Oily side chains, polar groups and exposed backbone lie close together on this target, a bacterial DUF177 domain-containing protein. A binder has to cover the oily parts while replacing the hydrogen bonds to water that the polar parts give up on burial. The design here is a 79-residue minibinder, and every substitution is made in the binder. All structures and outcomes come from computational prediction, and none has been measured.

Target sequence: MILNTKVKSKDLIMLKDTKVIERKGYILINYGNNFIDDNDEIILFSELELENGLLAIAIKIEFSYKRSCVRCLNLSSNNETNELSSKINIYEENDFEINHNDEHFDLEPIISEMIIDKMQNNFICNVQCKGLCTHCGINLTKESCNCEEKNLKESPFSSLSQLDL

Starting binder: GMRMRFEPRNGKERVVVEIEGQRYVAFLLEQQAEALRERARSPEGRKRLRRQILDHMEENGVPQSPEEFRELLLRILRQ

Predicted complex (target, then binder):
């Protein structure tokens, strides 16, 4: 289920108290070796209050995402949390891209940045990972192949010679 | 010019790039390879991709392994 990141502006304009939301879903994200798809979950907690053109916004997210090992590309899941609190003037240009004229205030840009902030592009599944055979793509930590016998010439790449003839 | 090909291997995509008389290899996940293929689909996209690769090599050095070349390609895909 795609995460609903929108809040009706009228709900905030008409309310004198804090709007509290809790929602679940996913947002499709690809960031280097990291990604979120429909098998991952984001839990959104937010409190919003609008007073005199100032939107007080608190966001907390708990999410899972997939990451691939930089050597062997094997996928693993990781869990993270992030949170942010701010006050923004919705009558002026702001970092949250929220405007008083919007029918809905959309938190997706904020949430996406909060997710990417926790992703790292240097994941290695274990220190003993030997990576992939550069010819056939077999995981050399778990298996062996005869591609080294067929590719005896060294390439300009160091330990992973890649000159195909 | 630049030549680029994608070869399926063991559930991954082996990407071969020949540029400036040198050959570079990286393994990508299928979705990463498709994103790269989309960048290279148009002549203008391919020209821009060639420039991006060369600029990254000048700035960060020539890749010495498929893992380093993969990192270079993933940096380009984030732009």
């Amino acid at each position: 289920m795609i995460l609903n990141t929108k809040v009706k502006s009228k709900d905030l304009i008409m309310l004198k108290d804090t709007k509290v939301i809790e929602r679940k879903g996913y947002i499709l994200i690809n960031y280097g070796n990291n990604f979120i798809d429909d098998n991952d979950e984001i839990i959104l907690f937010s409190e919003l209050e609008l007073e005199n053109g100032l939107l007080a916004i608190a966001i907390k997210i708990e999410f899972s995402y997939k990451r691939s090992c930089v050597r062997c590309l094997n996928l693993s899941s990781n869990n993270e949390t992030n949170e942010l609190s701010s006050k923004i003037n919705i009558y002026e240009e702001n970092d949250f891209e929220i405007n008083h004229n919007d029918e809905h205030f959309d938190l997706e840009p904020i949430i996406s940045e909060m997710i990417i902030d926790k992703m790292q592009n240097n994941f290695i599944c274990n220190v003993q990972c030997k990576g992939l055979c550069t010819h056939c793509g077999i995981n050399l930590t778990k298996e062996s192949c005869n591609c080294e016998e067929k590719n005896l010439k060294e390439s300009p790449f160091s330990s992973l010679s890649q000159l195909d003839l | 010019g630049m030549r680029m090909r994608f070869e399926p291997r063991n559930g991954k995509e082996r990407v071969v790039v020949e540029i400036e008389g040198q050959r570079y290899v990286a393994f990508l996940l299928e979705q990463q390879a498709e994103a790269l293929r989309e960048r290279a689909r148009s002549p203008e996209g391919r020209k821009r991709l060639r420039r991006q690769i060369l600029d990254h090599m000048e700035e960060n050095g020539v890749p010495q392994s498929p893992e380093e070349f993969r990192e270079l390609l993933l940096r380009i895909l984030r732009q």

Q: The first trial changes glutamine 22 to isoleucine and phenylalanine 27 to isoleucine. How does it compare with the starting design?

A: It underperforms by a wide margin in silico. Both positions lie in the binder's third strand. Gln22 only grazes target Pro156, whereas Phe27 rests against target Leu132, Thr134, Cys136 and Gly137. The variant cannot be placed on the target with confidence. A flat ring may cover this loop better than a small, branched side chain, but the two substitutions cannot be judged separately.

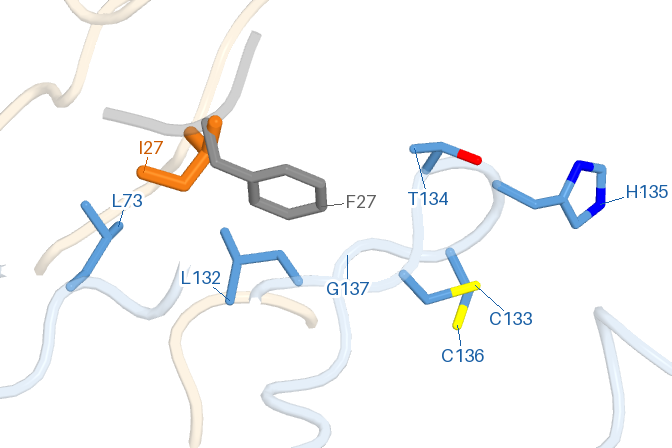
Phenylalanine 27 to isoleucine is shown near target Leu132, Thr134, Cys136 and Gly137, with the old side chain gray, the new one orange and target residues blue. Here and below, any dashes link polar atoms that lie close in one sampled model; only those that persist from model to model count as bonds in the text.

Q: What happens when glutamine 22 to isoleucine is paired with phenylalanine 27 to leucine?

A: Predicted binding is sharply reduced, again with no reliable binding arrangement. Leucine is oily like phenylalanine but lacks its broad face, which could matter against the target's Leu132 to Gly137 loop. Since both variants also carry Ile22, the ring's importance remains an inference. The starting design stays.

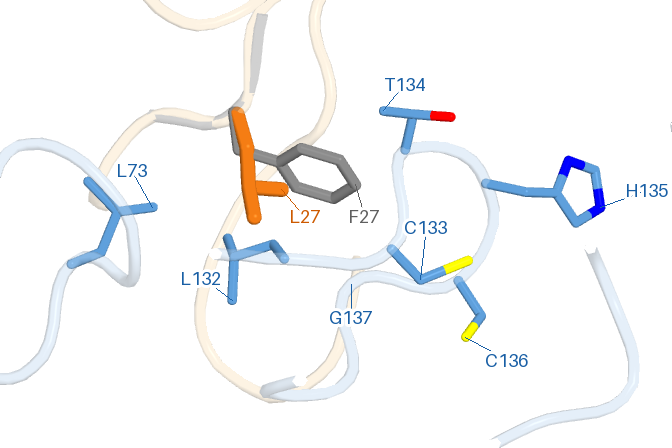
Phenylalanine 27 to leucine is overlaid on the earlier pose, near target Leu132, Thr134, Cys136 and Gly137.

Q: How does leucine 29 to isoleucine fare?

A: The modelled interaction gets weaker, so leucine stays. From a binder loop, either side chain lies against target Phe35 and Leu73, and the contacts alone do not explain the difference. Isoleucine branches closer to the backbone, which may suit this loop less well.

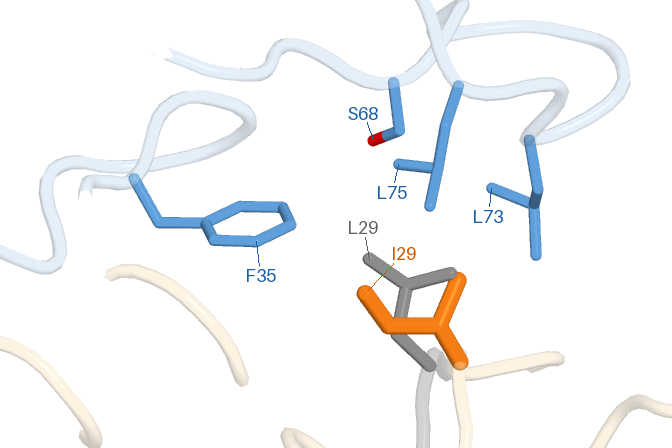
Leucine 29 to isoleucine is shown with target Phe35, Ser68, Leu73 and Leu75.

Q: What is the effect of arginine 46 to serine?

A: Predicted binding is essentially unchanged. Arg46, in the binder's second helix, has no lasting contact with the target. With serine the binder shifts, and the new residue just brushes target Asp164 and Leu165. The long, charged side chain appears dispensable, but the substitution is not adopted in this trial.

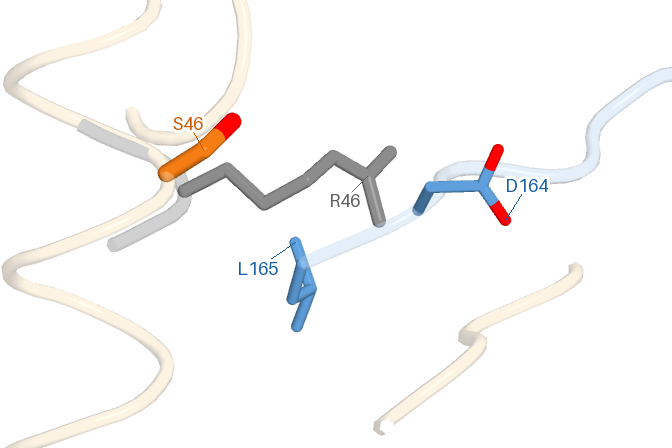
Arginine 46 to serine is shown near target Asp164 and Leu165, with the old binder overlaid on the new pose.

Q: And proline 66 to alanine?

A: This is predicted to be harmless, though it brings no gain and is set aside. In the binder's third helix, proline and alanine each make only glancing contact with target Thr134. So light a touch apparently does not need proline's rigid ring.

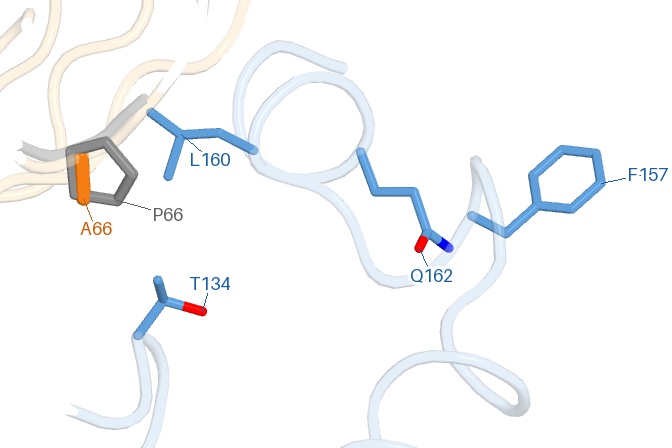
Proline 66 to alanine is shown with target Thr134, Phe157, Leu160 and Gln162.

Q: Where does leucine 28 to methionine leave the design?

A: It performs about the same in silico. Both oily side chains, on the binder's third strand, only skim target Leu73. Neighboring binder Leu29 picks up a contact with target Leu75, without evident benefit, and Leu28 is retained.

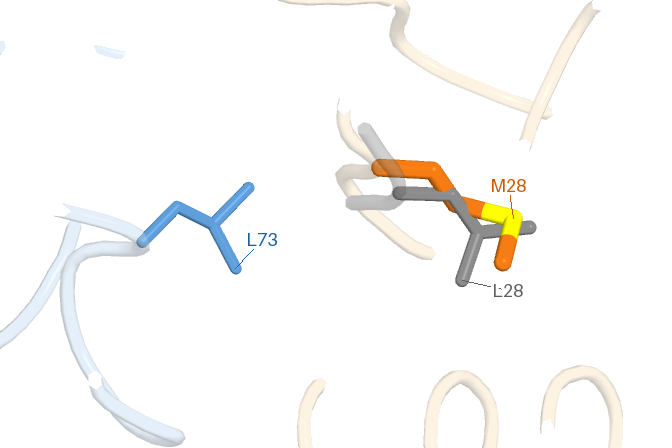
Leucine 28 to methionine is shown beside target Leu73.

Q: What follows from glutamine 31 to serine?

A: The modelled interaction holds steady. Gln31, in the binder's first helix, lightly touches target Asn30 and Phe35, and the shorter serine keeps no regular contact. Those touches seem to contribute little. The starting design is still the best design so far.

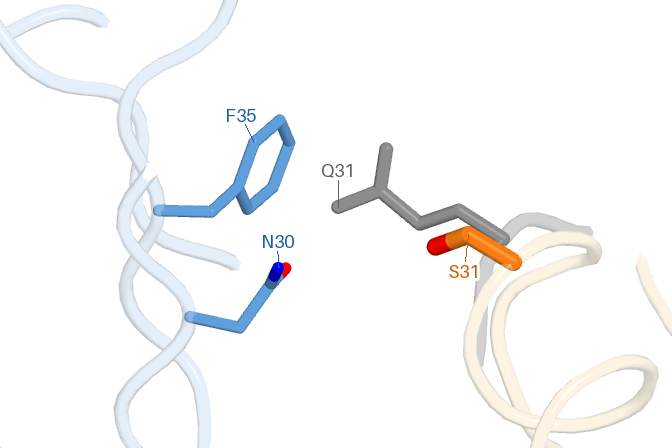
Glutamine 31 to serine is shown with target Asn30 and Phe35.

Q: How does the design respond to arginine 70 to isoleucine?

A: The substitution is computed to be strongly unfavorable and is dropped. From the third helix, binder Arg70 hydrogen bonds to target Asn33 and lies against target Leu73. With isoleucine, no dependable complex emerges. Arginine offers both a long hydrocarbon stem and a polar tip, and a short, purely oily replacement probably cannot serve this mixed surface.

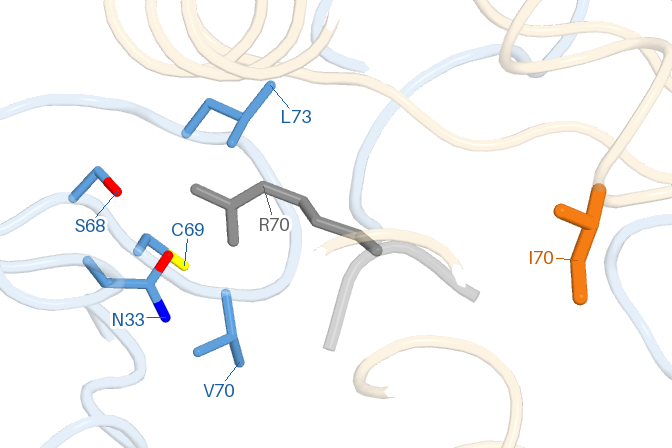
Arginine 70 to isoleucine is overlaid on the earlier pose, near target Asn33, Val70 and Leu73.

Q: What comes of combining leucine 29 to alanine with glutamine 32 to phenylalanine?

A: The pair is predicted to be very harmful, and neither is kept. Binder Leu29 covers target Phe35 and Leu73, while binder Gln32, in the first helix, grazes target Gly32 and Asn33. The variant's position on the target is uncertain. Alanine may leave an oily patch uncovered, the new ring may crowd a polar loop, or both.

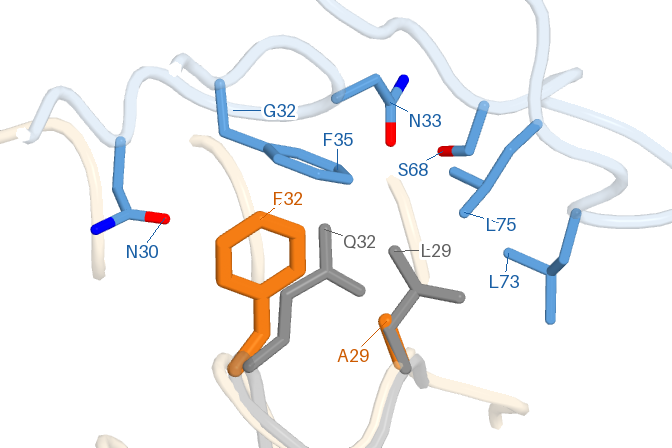
Leucine 29 to alanine and glutamine 32 to phenylalanine are overlaid on the earlier pose, near target Gly32, Asn33, Phe35 and Leu73.

Q: How does leucine 74 to tyrosine fare?

A: Predicted binding is improved, making this the best design so far. In the binder's third helix, Leu74 rests on target Gly32, and tyrosine extends the contact to target Asn33. Glycine leaves its backbone open to a flat ring, and tyrosine's hydroxyl plausibly suits the polar surroundings.

Elsewhere, binder Val25 meets target Pro156 and binder Leu29 meets target Leu75. Binder Arg70 loses its hydrogen bond to target Asn33, so that particular bond is not essential in this design.

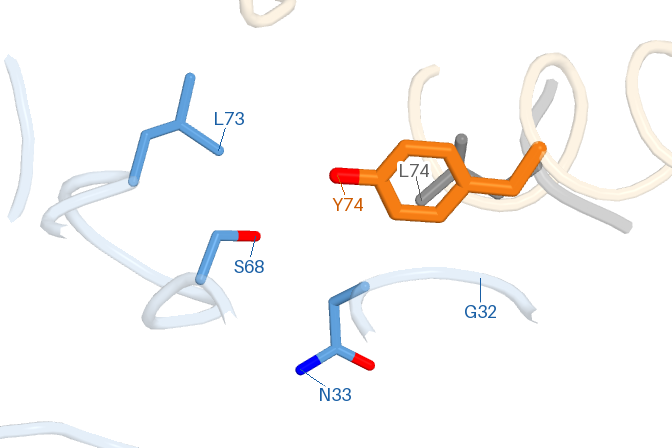
Leucine 74 to tyrosine is shown with target Gly32, Asn33, Ser68 and Leu73.

Q: With Tyr74 in place, what does arginine 46 to serine do?

A: The variant runs level with the best design so far in silico and is not adopted. Arg46 has no persistent partner, and serine only skims target Asp164 and Leu165. The binder shifts, with its Met2 and Met4 forming backbone hydrogen bonds to target Leu165 and Leu163. Meanwhile, binder Glu18, Tyr24 and Val25 lose contact with target Leu160, Phe157 and Pro156, respectively. Gains and losses may simply cancel.

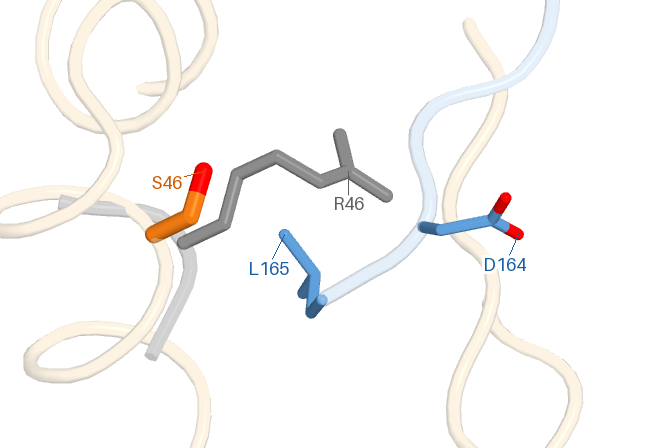
Arginine 46 to serine is shown near target Asp164 and Leu165, with the old binder placed on the new pose.

Q: What about arginine 23 to proline together with serine 65 to tyrosine?

A: Predicted binding is about unchanged, and the pair is left behind. Here Arg23, in the binder's third strand, makes a backbone hydrogen bond with target Ser158 and lies against target Leu160. Ser65, in a binder loop, grazes target Phe157. Neither replacement keeps a stable contact, and proline has no backbone NH to donate.

The binder shifts again, losing its Glu18, Tyr24 and Val25 contacts. In possible compensation, binder Met2 pairs with target Leu165, and binder Arg3 forms a salt bridge with target Asp164.

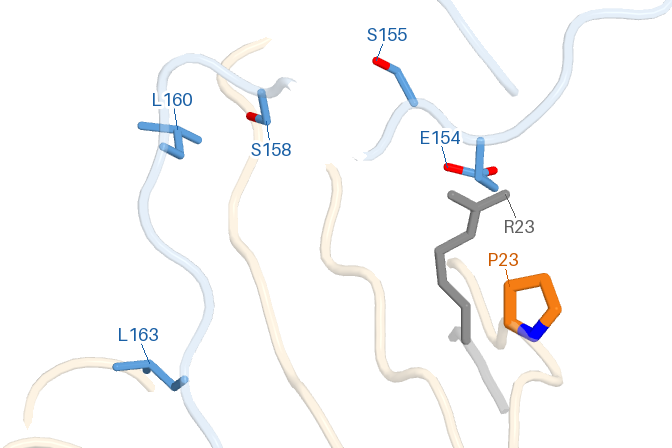
Arginine 23 to proline is shown with target Glu154, Ser158, Leu160 and Leu163.

Q: What happens when arginine 46 to serine is joined by glutamate 67 to aspartate?

A: This variant outperforms the best design so far in silico, and both substitutions are carried forward. Position 46 has no lasting target contact before or after. In the third helix, binder Glu67 brushes target Val70 and Arg71, while aspartate brushes only Arg71. Ser46 alone makes no difference on this background, which points to Asp67 or to the combination.

Those light touches do not explain the gain, but contacts also rearrange elsewhere. Binder Asn10 moves its hydrogen bond from the backbone of target Gly137 to that of Cys136, binder Lys12 bonds to the Gly137 backbone, and binder Phe27 reaches target His135. Binder Arg9 and Asn10 give up some packing on that loop.

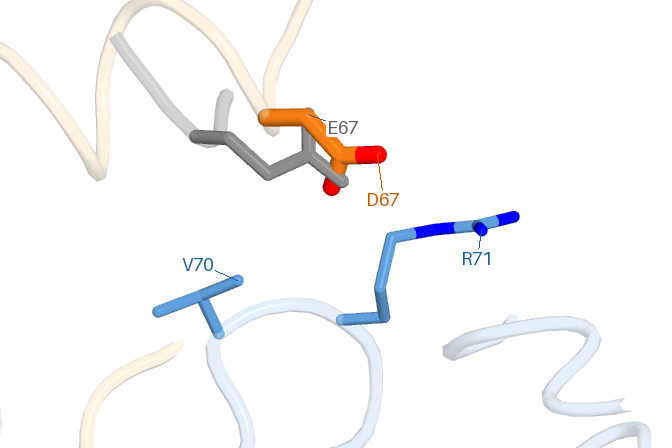
Glutamate 67 to aspartate is shown with target Val70 and Arg71.

Q: How do arginine 9 to lysine and glutamine 32 to valine fare together?

A: The modelled interaction gets much weaker, and both are discarded. Arg9, in the binder's first strand, now only grazes target His135 and Cys136, while binder Gln32 hydrogen bonds to target Ser68. The variant has no trustworthy placement. Lysine preserves the charge, but valine's side chain cannot hydrogen bond, making position 32 the likelier cause, though no variant isolates it.

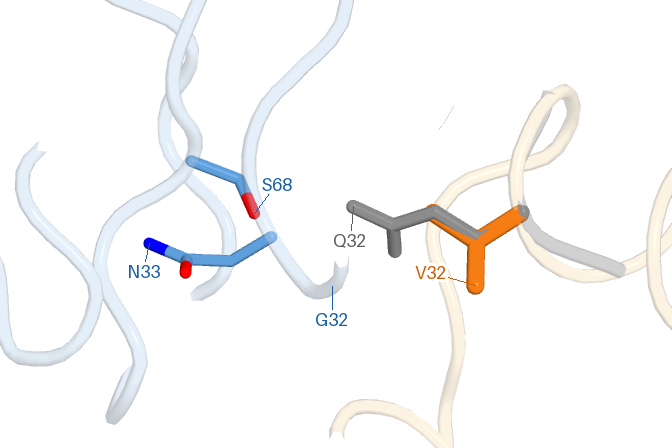
Glutamine 32 to valine is overlaid on the earlier pose, near target Gly32, Asn33 and Ser68.

Q: What is the effect of aspartate 67 to serine?

A: It is computed to be unfavorable, so aspartate stays. The light contact between binder Asp67 and target Arg71 disappears, and the binder shifts. Opposite charges attract even without tight packing. Taken with the glutamate result, this suggests that a negative charge on a short side chain suits the position.

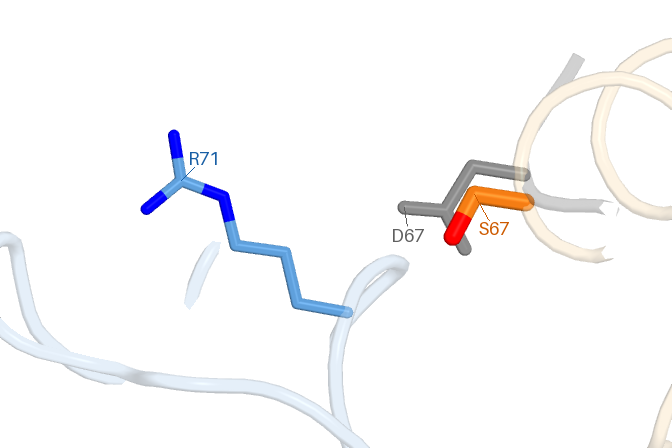
Aspartate 67 to serine is shown beside target Arg71.

Q: And tyrosine 74 to glutamate?

A: Predicted binding is greatly reduced, and tyrosine is retained. Binder Tyr74 by now covers target Gly32, Asn33 and Val70, whereas the glutamate variant settles into no convincing arrangement. Glutamate probably loses that coverage while bringing a charge to a spot that accepts uncharged leucine and favors tyrosine.

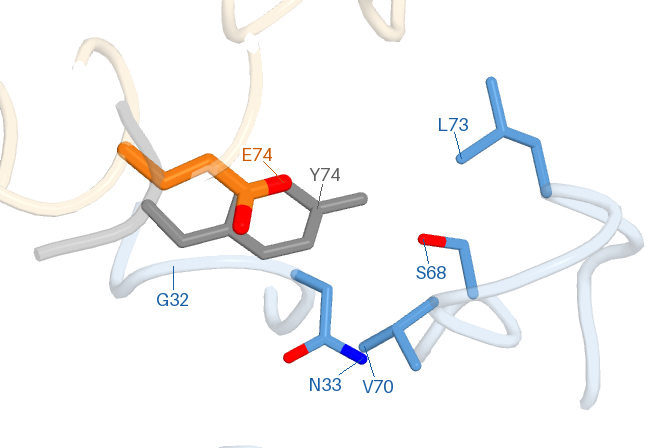
Tyrosine 74 to glutamate is overlaid on the earlier pose, near target Gly32, Asn33 and Val70.

Q: What follows from arginine 37 to lysine?

A: The substitution is predicted to be helpful and is kept. Arg37, in the binder's first helix, has no regular target contact, while lysine lightly touches target Ser161 and Leu163. The binder shifts, its Met2 and Met4 pair with the backbone of target Leu165 and Leu163, and its Arg70 leaves target Leu73. The slimmer lysine tip may make room for this pairing, although similar pairing appears earlier without a gain, so it is not a full explanation.

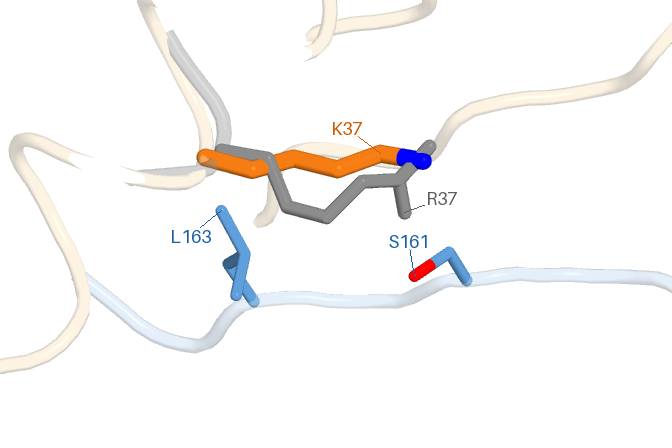
Arginine 37 to lysine is shown near target Ser161 and Leu163, with the old binder overlaid on the new pose.

This variant is the best overall. It carries Lys37, Ser46, Asp67 and Tyr74, far outperforms the starting design in silico, and has a confidently predicted interface.

Final binder: GMRMRFEPRNGKERVVVEIEGQRYVAFLLEQQAEALKERARSPEGSKRLRRQILDHMEENGVPQSPDEFRELLYRILRQ

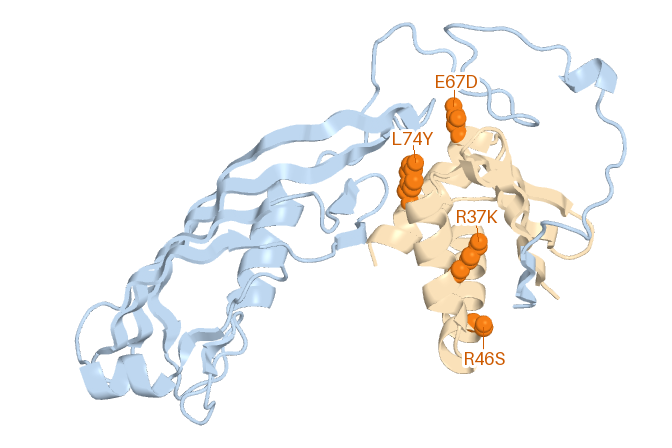
The whole final complex is shown with the target pale blue, the binder pale orange and the side chains that differ from the start as orange spheres.

The predictions favor a binder whose third helix matches the target's mixed surface. In the final model, binder Tyr74 covers target Gly32, Asn33 and Val70 and hydrogen bonds to target Ser68. Binder Asp67 forms a salt bridge with target Arg71, and the long, polar Arg70 bonds to the backbone of target Val70 and Arg71.

They also favor leucine at binder position 29, against target Leu73 and Leu75. With less certainty, they favor an aromatic ring at 27, over the target's Leu132 to Gly137 loop, and a hydrogen-bonding side chain at 32, facing target Ser68. Binder Arg9, Lys12 and Arg14 bond to that loop's backbone. Lysine is preferred at 37, in a model where binder Met2, Met4 and Phe6 pair as a strand with target Leu165, Leu163 and Ser161.

Binder positions 28, 31, 46 and 66 tolerate the single substitutions tried. The predictions argue against glutamate at 74, isoleucine at 70 or 29, and serine at 67. Judging only from paired substitutions, they also discourage giving up the ring at 27 or putting an oily side chain at 32.